The target was 7,8-dihydroneopterin aldolase, an enzyme of folate biosynthesis. Its site combined a helix bearing charged side chains and a leucine, neighboring strands, and a proline-rich loop.

Target sequence: MTDRLRLMNLVFHAYHGLLPEEERLGQRFEVDVELLLDLAAAGRADEPQLTVDYTDALALVEQIVTQRRFGLVEALAEALAEGIRQRFSTLEGVIIRVRKPNPPVATTFDGLEVEIERRWAPS

Starting nanobody, numbered sequentially rather than by an antibody scheme: EVQLVESGGGLVQTGGSLRLSCTASGSISYANLIGWYRQVPGTQYELVAGIYNDGYIVYEDSVKGRFTISRDNAKNTLYLQMNSLKPEDTGMYYCAGYFYSVGSDSWGQGTQVTVSS

Modelled complex:
Amino acid sequence: MTDRLRLMNLVFHAYHGLLPEEERLGQRFEVDVELLLDLAAAGRADEPQLTVDYTDALALVEQIVTQRRFGLVEALAEALAEGIRQRFSTLEGVIIRVRKPNPPVATTFDGLEVEIERRWAPS
Amino acid sequence: EVQLVESGGGLVQTGGSLRLSCTASGSISYANLIGWYRQVPGTQYELVAGIYNDGYIVYEDSVKGRFTISRDNAKNTLYLQMNSLKPEDTGMYYCAGYFYSVGSDSWGQGTQVTVSS
């Protein structure tokens, strides 16, 4: 079992999607990020350089979600995972969840969520 | 069909204030999102300020602290108080939202805001 640092429910207004209403109005997006890494050394030594600076991860997620545009939430999730992989090369993996909690459709439901998990070797 | 009618635009000096109003022909509390949009160069619009159906309010970063969105559900009216206006705020402002009863977005005609140096 791998330790995790979770960024829970980052909220953005963004224009991802294939529907014309999504492009014109945008909508609320919710993002969870789980960074998979060994936290023991940082926790035992109380040394910030032994862990990931989560404020850098927050900024990266915001940049990708708000400054890029994707048709598919699957593509947004992949871009987030790849951006995190490139920025934080010591991670063992990442879990990304992207939600449209209230898409501009007539159906009443609690929205949709895509979850992906990507694991890789530390470089 | 929900009709949206904007008013309150005009010419104002840098540092001045304007209050935009948007009156809807149906309940604005029945929208999954309603807000004020500004036209940016090209064909694209960006949300300036909005209210989601749960009451959560969102602002574009450049207007935070200067603009305040509010609504009066009894009057079916959405407001945008625009303070400390800058020339960069100049543009056409639209009231728009997605209304469940319509199944699509609805847009007003727009109101021009011009901020002079």
């Amino acid at each position: 079992m791998t330790d995790r640092l979770r960024l829970m429910n980052l909220v953005f207004h963004a224009y991802h999607g294939l529907l014309p209403e999504e492009e014109r109005l945008g909508q609320r997006f919710e993002v969870d990020v789980e960074l998979l890494l060994d936290l023991a050394a940082a926790g035992r030594a109380d040394e910030p350089q032994l862990t990931v600076d989560y404020t850098d991860a927050l900024a990266l997620v915001e940049q990708i979600v708000t400054q890029r545009r994707f048709g598919l939430v699957e593509a947004l999730a992949e871009a987030l995972a790849e951006g995190i992989r490139q920025r934080f090369s010591t991670l063992e993996g990442v879990i990304i969840r992207v939600r449209k909690p209230n898409p501009p459709v007539a159906t009443t439901f609690d929205g949709l969520e895509v979850e992906i998990e990507r694991r890789w070797a530390p470089s | 069909e929900v009709q949206l009618v904007e008013s309150g635009g005009g010419l104002v000096q840098t540092g001045g204030s304007l209050r935009l109003s948007c009156t809807a022909s149906g309940s604005i509390s029945y929208a999954n999102l309603i807000g004020w949009y500004r036209q940016v160069p090209g064909t694209q619009y960006e949300l300036v300020a909005g209210i989601y159906n749960d009451g959560y309010i969102v602002y574009e970063d450049s207007v935070k602290g200067r603009f305040t969105i509010s609504r009066d559900n009894a009057k079916n009216t959405l407001y945008l108080q625009m303070n400390s206006l800058k020339p960069e705020d100049t543009g056409m402002y639209y009231c728009a939202g997605y209304f469940y009863s319509v199944g699509s977005d609805s847009w007003g005609q727009g109101t021009q805001v011009t901020v002079s140096s």

At the start, binder Leu33, Tyr37 and Trp107 gathered around target Leu25, while binder Asp105 paired with target Arg24, close to the like charge of Glu21. Binder Tyr52 lay against the target's strand residues His13 and Arg28, and binder Asn32, Asn53, Tyr98 and Tyr100 met the target loop from Asn102 to Ala106. All structures and binding effects here were computed, and none was tested experimentally. A script chose the swaps, applying each set to the current lead, initially the starting nanobody.

As far as predicted binding went, N32V/S104R was strongly detrimental. Binder Asn32 had hydrogen-bonded to target Asn102, which valine only grazed, and Arg104 brought a positive charge near target Arg24. Binder Tyr98 and Tyr100 also lost their hydrogen bonds to the loop, so lost polar contacts and repulsion may both have contributed.

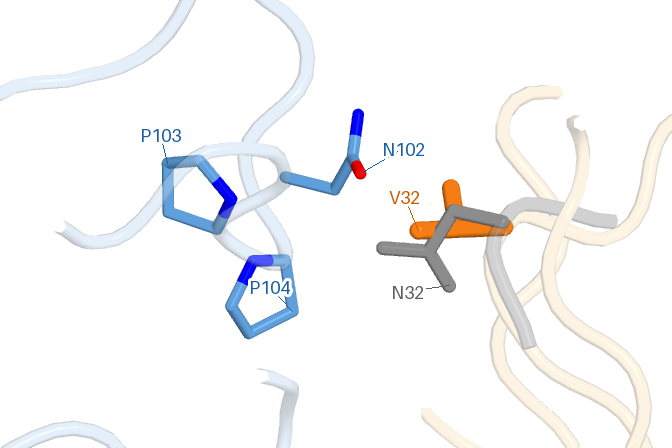
N32V is shown with the old side chain in gray, the new in orange, and target Asn102, Pro103 and Pro104 in blue. These views use one predicted model apiece and draw its polar contacts as dashes; the text counts only contacts that most of the models share.

The next design, N53K/Y56K/G97I, was predicted to bind much more loosely than the current lead. Binder Lys53 rested on target Asn102 without the asparagine's hydrogen bond, and Ile97 made no lasting contact. Lys56 sat near target Arg28, where the two positive charges probably repelled each other.

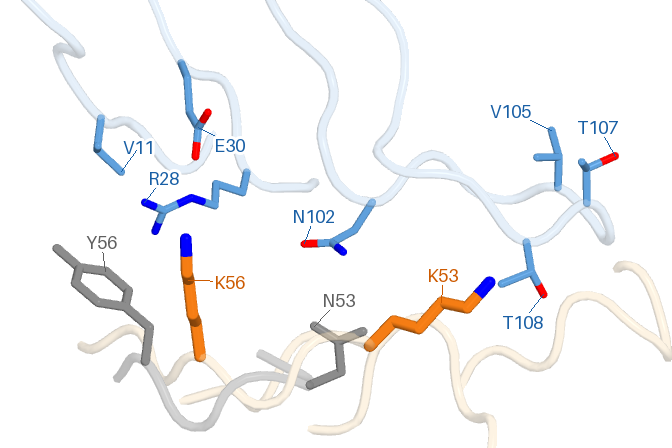
N53K and Y56K are shown near target Val11, Arg28 and Asn102.

In our computational screen, L33W/Y98K/D105K was predicted to weaken binding greatly. The original residues had covered target Leu25, Pro104 and Val105 and supplied the salt bridge to Arg24. The variant could not be placed reliably, so its own contacts were unknown.

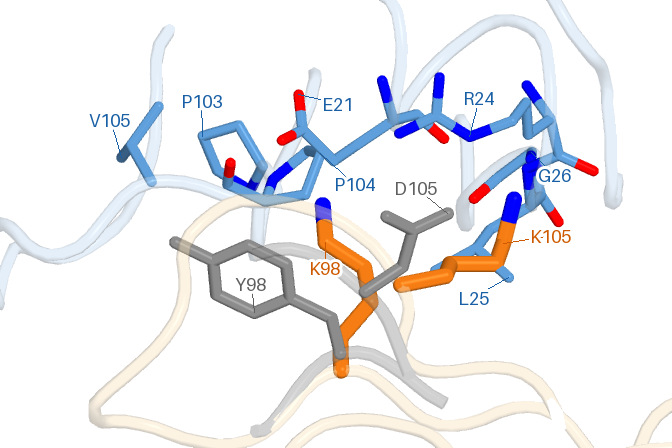
Y98K and D105K are overlaid on the current lead's pose, near target Glu21, Arg24, Leu25 and Pro104.

Against the current lead, Y56H/Y98M was predicted to leave binding about the same, and it was not kept. Binder His56 gained a hydrogen bond to target Arg28. Met98 still lay against target Glu21 and Pro104 and added Leu25, but lacked the tyrosine's bond to the Ala106 backbone. Gains and losses may have canceled.

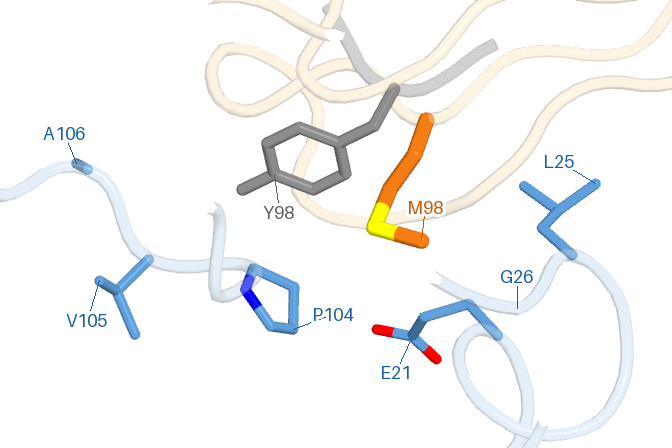
Y98M is shown among target Glu21, Leu25, Pro104 and Ala106.

Y52Q/G97V/D105E sharply weakened predicted binding. The swaps removed the ring that had rested on target His13 and Arg28, added bulk near Leu25 and lengthened the acid paired with Arg24. No dependable complex emerged to show which mattered.

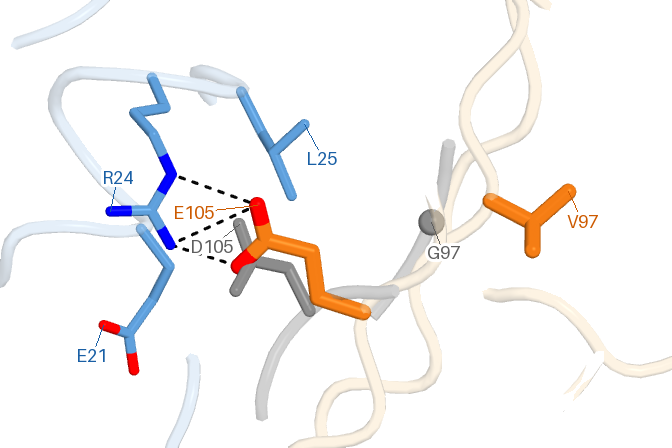
D105E and G97V are shown with target Glu21, Arg24 and Leu25.

In the L33S/D105M variant, the binder's modeled hold on the target was far weaker. Its placement was uncertain, but serine offered less nonpolar surface for target Leu25 than leucine had, and methionine could not reproduce the salt bridge to target Arg24.

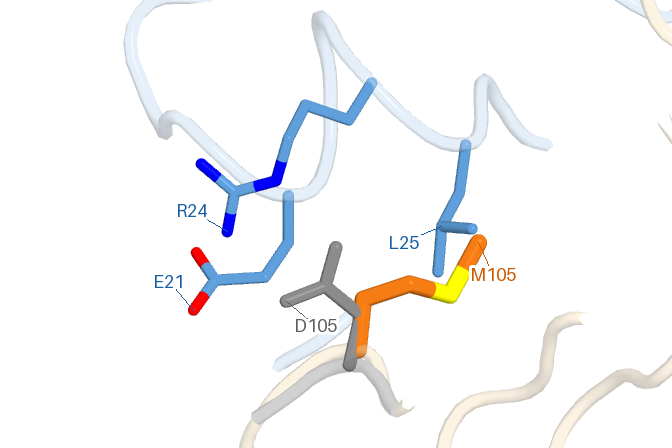
D105M is superimposed on the current lead's pose beside target Glu21, Arg24 and Leu25.

For predicted binding, G103R/D105S was detrimental. Binder Arg103 reached target Ala106, but Ser105 gave up the Arg24 salt bridge and only skimmed target Glu21 and Leu25. Hydrogen bonds from binder Tyr98 and Tyr100 also disappeared, and the new contact apparently did not compensate.

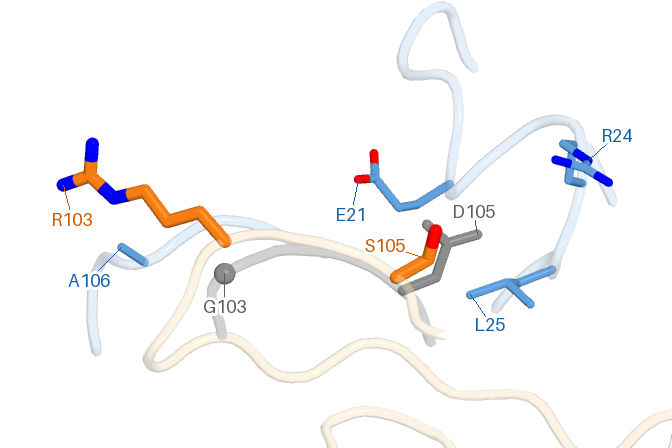
D105S and G103R are shown with target Glu21, Arg24, Leu25 and Ala106.

With N32Y/Y52D/Y98M, the design was computed to bind about as tightly as the current lead, which stayed in place. Binder Tyr32 spread over target Pro104 and Val105, and Met98 contacted target Glu21, Leu25 and Pro104. Asp52 traded the tyrosine's contacts with target His13 for a salt bridge to Arg28, which may have offset the loss of the ring.

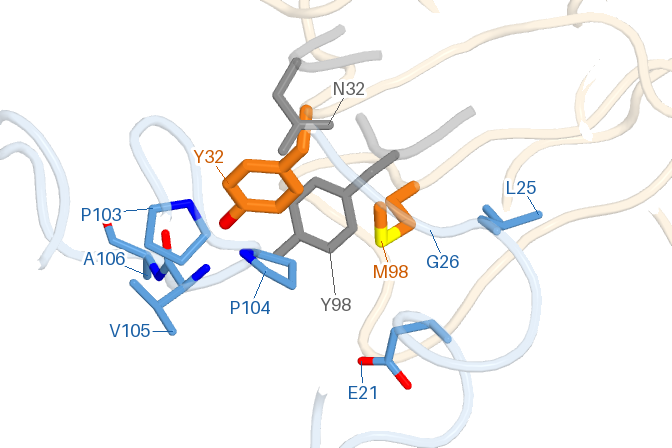
N32Y and Y98M are shown near target Glu21, Leu25, Pro104 and Val105.

In the screen, N32Q/Y98G/D105T was predicted to leave binding roughly unchanged, and it was set aside. Binder Gln32 and Gly98 lost their predecessors' loop contacts, and Thr105 touched target Leu25 without pairing with Arg24. Binder Asp54 gained a salt bridge to target Arg28, and Leu33 and Tyr100 found new packing, but the contacts did not fully explain this tolerance.

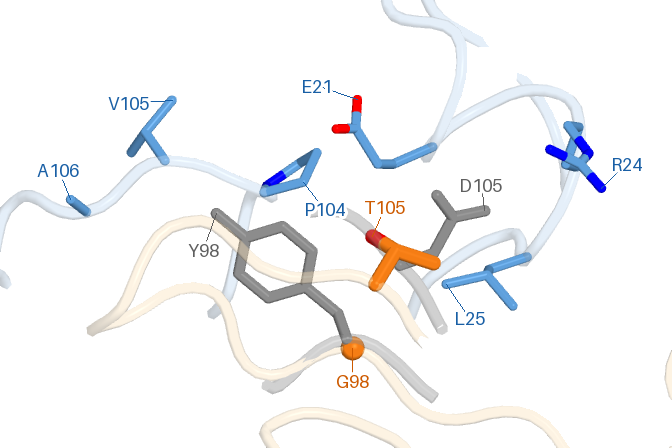
D105T and Y98G are shown with target Glu21, Arg24, Leu25 and Pro104.

Against the current lead, L33I/Y56E was predicted to make a better binder, and both swaps were carried forward. Binder Ile33 leaned on target Leu25 as leucine had. Where Tyr56 had only brushed target Val11 and Arg28, Glu56 formed a salt bridge with Arg28. That charge pairing seemed the likelier cause, although neither swap was tried alone.

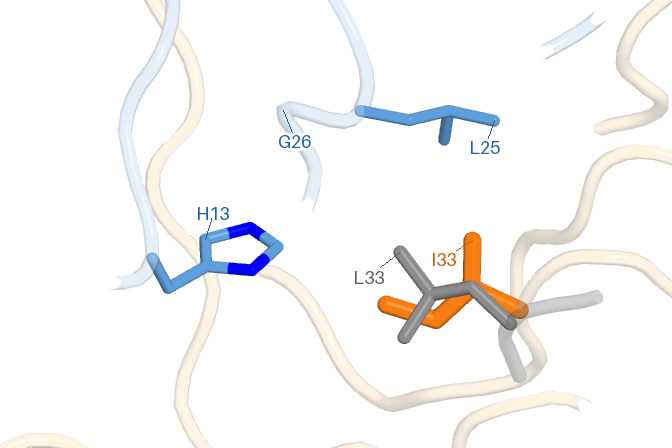
L33I is shown beside target His13, Leu25 and Gly26.

A96G/Y98K/S104A greatly weakened computed binding. Binder Ala96 and Ser104 had been marginal contacts, whereas Tyr98 had lain across target Glu21, Pro104 and Val105. Lysine may have suited that partly nonpolar surface poorly, but there was no trustworthy pose to confirm it.

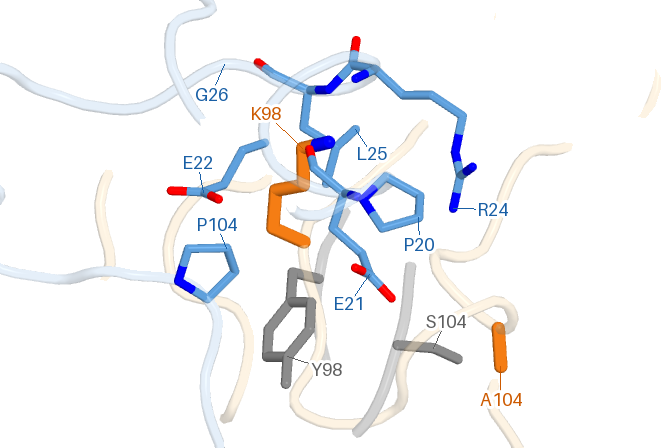
Y98K and S104A are overlaid on the current lead's pose near target Glu21, Leu25 and Pro104.

In the N32S/Y98F/D105E variant, the predicted hold on the target was stronger, and it became the current lead. Binder Ser32 kept a hydrogen bond to the target Asn102 backbone, Phe98 retained the ring's packing, and Glu105 preserved the salt bridge to target Arg24. Binder Tyr100 gained a bond to the target Pro103 backbone while Asn53 lost its bond to Asn102. These modest shifts left the source of the gain unclear.

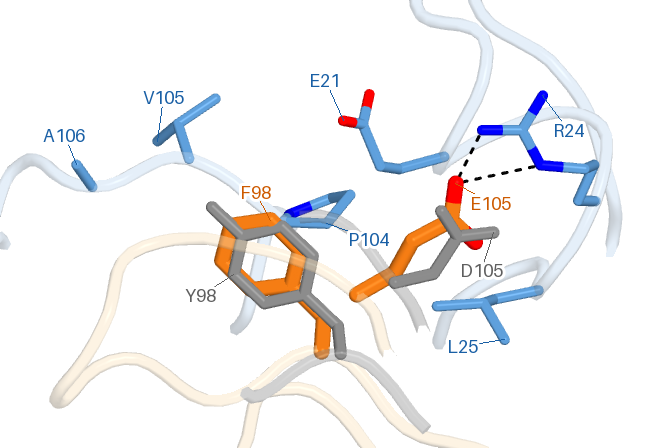
Y98F and D105E are shown with target Glu21, Arg24, Pro104 and Val105.

As far as modeled binding went, I33L/Y52Q/F98I was highly detrimental. Binder Gln52 bonded to target Asn102 but lost the tyrosine's contacts with His13 and Gln27. Ile98 touched target Leu25 in place of Val105, and Ser32 let go of the loop. Leu33 still met target Leu25, as in the starting nanobody, so the two lost rings seemed the likelier cause.

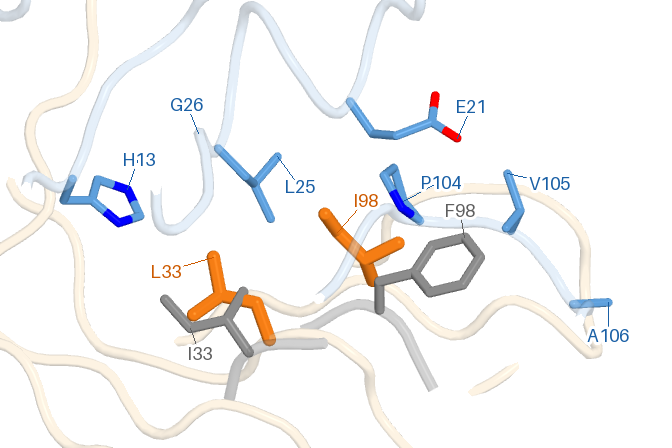
F98I and I33L are shown among target His13, Leu25, Pro104 and Val105.

The Y52P/Y100D/E105G design was predicted to be a far looser binder than the current lead. It removed side chains that had engaged target His13, the loop backbone and Arg24, plausibly undermining the strand, loop and helix contacts together. No reliable arrangement was found for the complex.

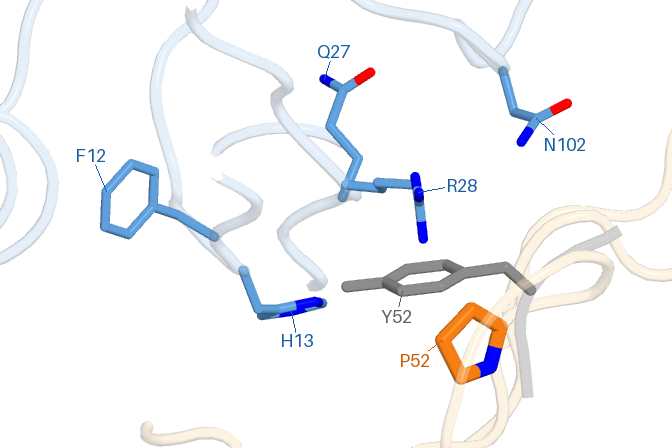
Y52P is shown near target His13, Gln27, Arg28 and Asn102.

In our screen, V58S/Y100L/G103E was predicted to strengthen binding, and it became the current lead. Binder Leu100 exchanged the tyrosine's hydrogen bonds to the loop backbone for nonpolar contact with target Pro104 and Val105. Glu103 settled against target Ala106, while Ser58, like valine, hardly reached target His13. Better coverage of the hydrophobic loop was a plausible explanation, though no swap was isolated.

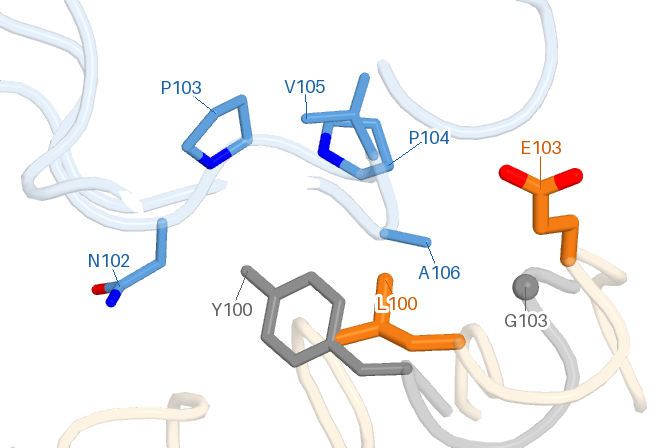
Y100L and G103E are shown along the target loop from Asn102 to Ala106.

Against the current lead, G97R/F98L was predicted to leave a much poorer binder. Binder Leu98 kept contact with target Glu21 and Pro104, and Arg97 only grazed target Leu25. Binder Glu103 and Glu105 lost packing against target Ala106 and Arg24, respectively, suggesting that the swaps had disturbed CDR3.

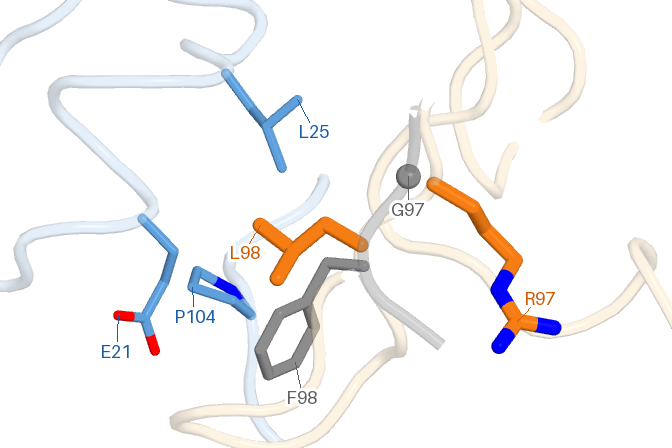
F98L and G97R are shown with target Glu21, Leu25 and Pro104.

Y30F/I33W/E105L severely weakened predicted binding. Binder Phe30 lost the tyrosine's hydrogen bond to the target Ala106 backbone, and Leu105 touched target Arg24 but could not pair with its charge. Trp33 reached both His13 and Leu25 on the target, yet the extra bulk apparently did not repay the polar losses.

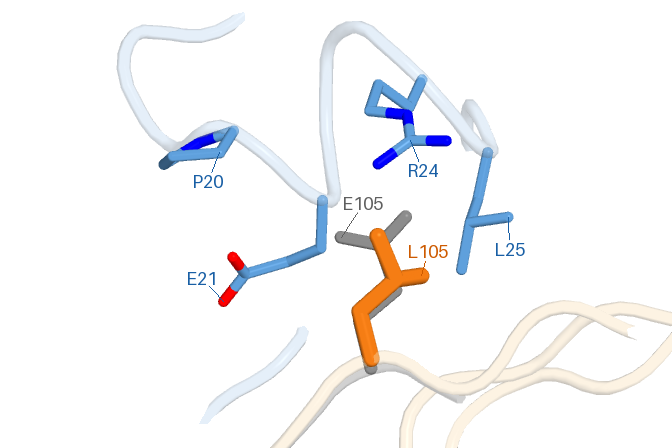
E105L is shown beside target Glu21, Arg24 and Leu25.

In the Y30M/G97I variant, the computed hold on the target was far weaker. Binder Met30 lost the bond to target Ala106, and Ile97 made no more of target Leu25 than glycine had. Binder Ser32, Tyr52 and Glu105 each shed some packing, hinting at a wider shift.

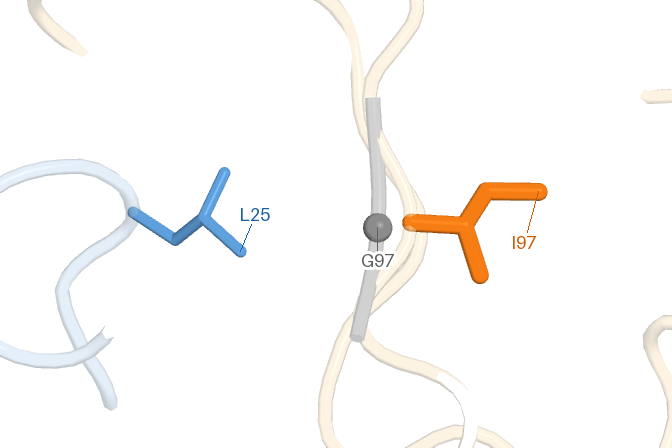
G97I is shown next to target Leu25.

The best design overall carried N32S/L33I/Y56E/V58S/Y98F/Y100L/G103E/D105E. It was predicted to bind far better than the starting nanobody, with a confidently modeled interface.

Final sequence: EVQLVESGGGLVQTGGSLRLSCTASGSISYASIIGWYRQVPGTQYELVAGIYNDGEISYEDSVKGRFTISRDNAKNTLYLQMNSLKPEDTGMYYCAGFFLSVESESWGQGTQVTVSS

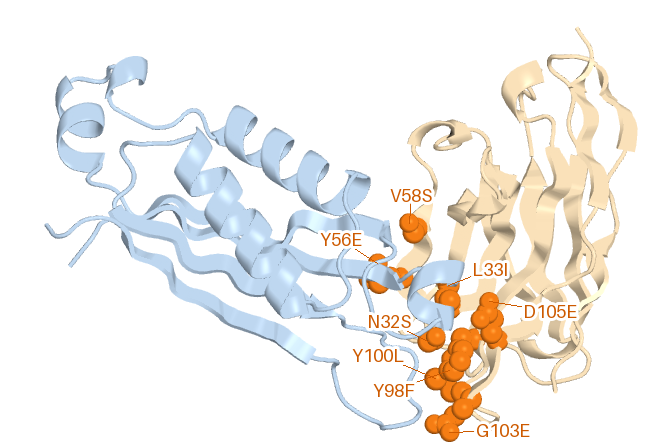
The whole final complex is shown with the target in pale blue, the binder in pale orange and the side chains that differ from the start as orange spheres.

The predictions favored a binder that surrounded target Leu25 with Ile33 and framework Tyr37 and Trp107, and covered target His13 with Leu47 and Tyr52. They favored acids opposite the target's arginines, with binder Glu56 facing Arg28 and Glu105 facing Arg24. Along the target loop, the preferred combination was nonpolar Phe98 and Leu100 over Pro104 and Val105, edged by binder Ser32 and Glu103 and by hydrogen bonds from binder Tyr30 and Asp54.

The predictions disfavored every design that replaced binder Gly97 or Tyr30, put tryptophan or serine at 33, or put lysine at 56, 98 or 105. Losing Tyr52 or the acid at 105 usually accompanied weaker predicted binding, and the neutral exceptions both gained a salt bridge to target Arg28. Because the swaps always came in groups, these preferences remained inferences from combinations.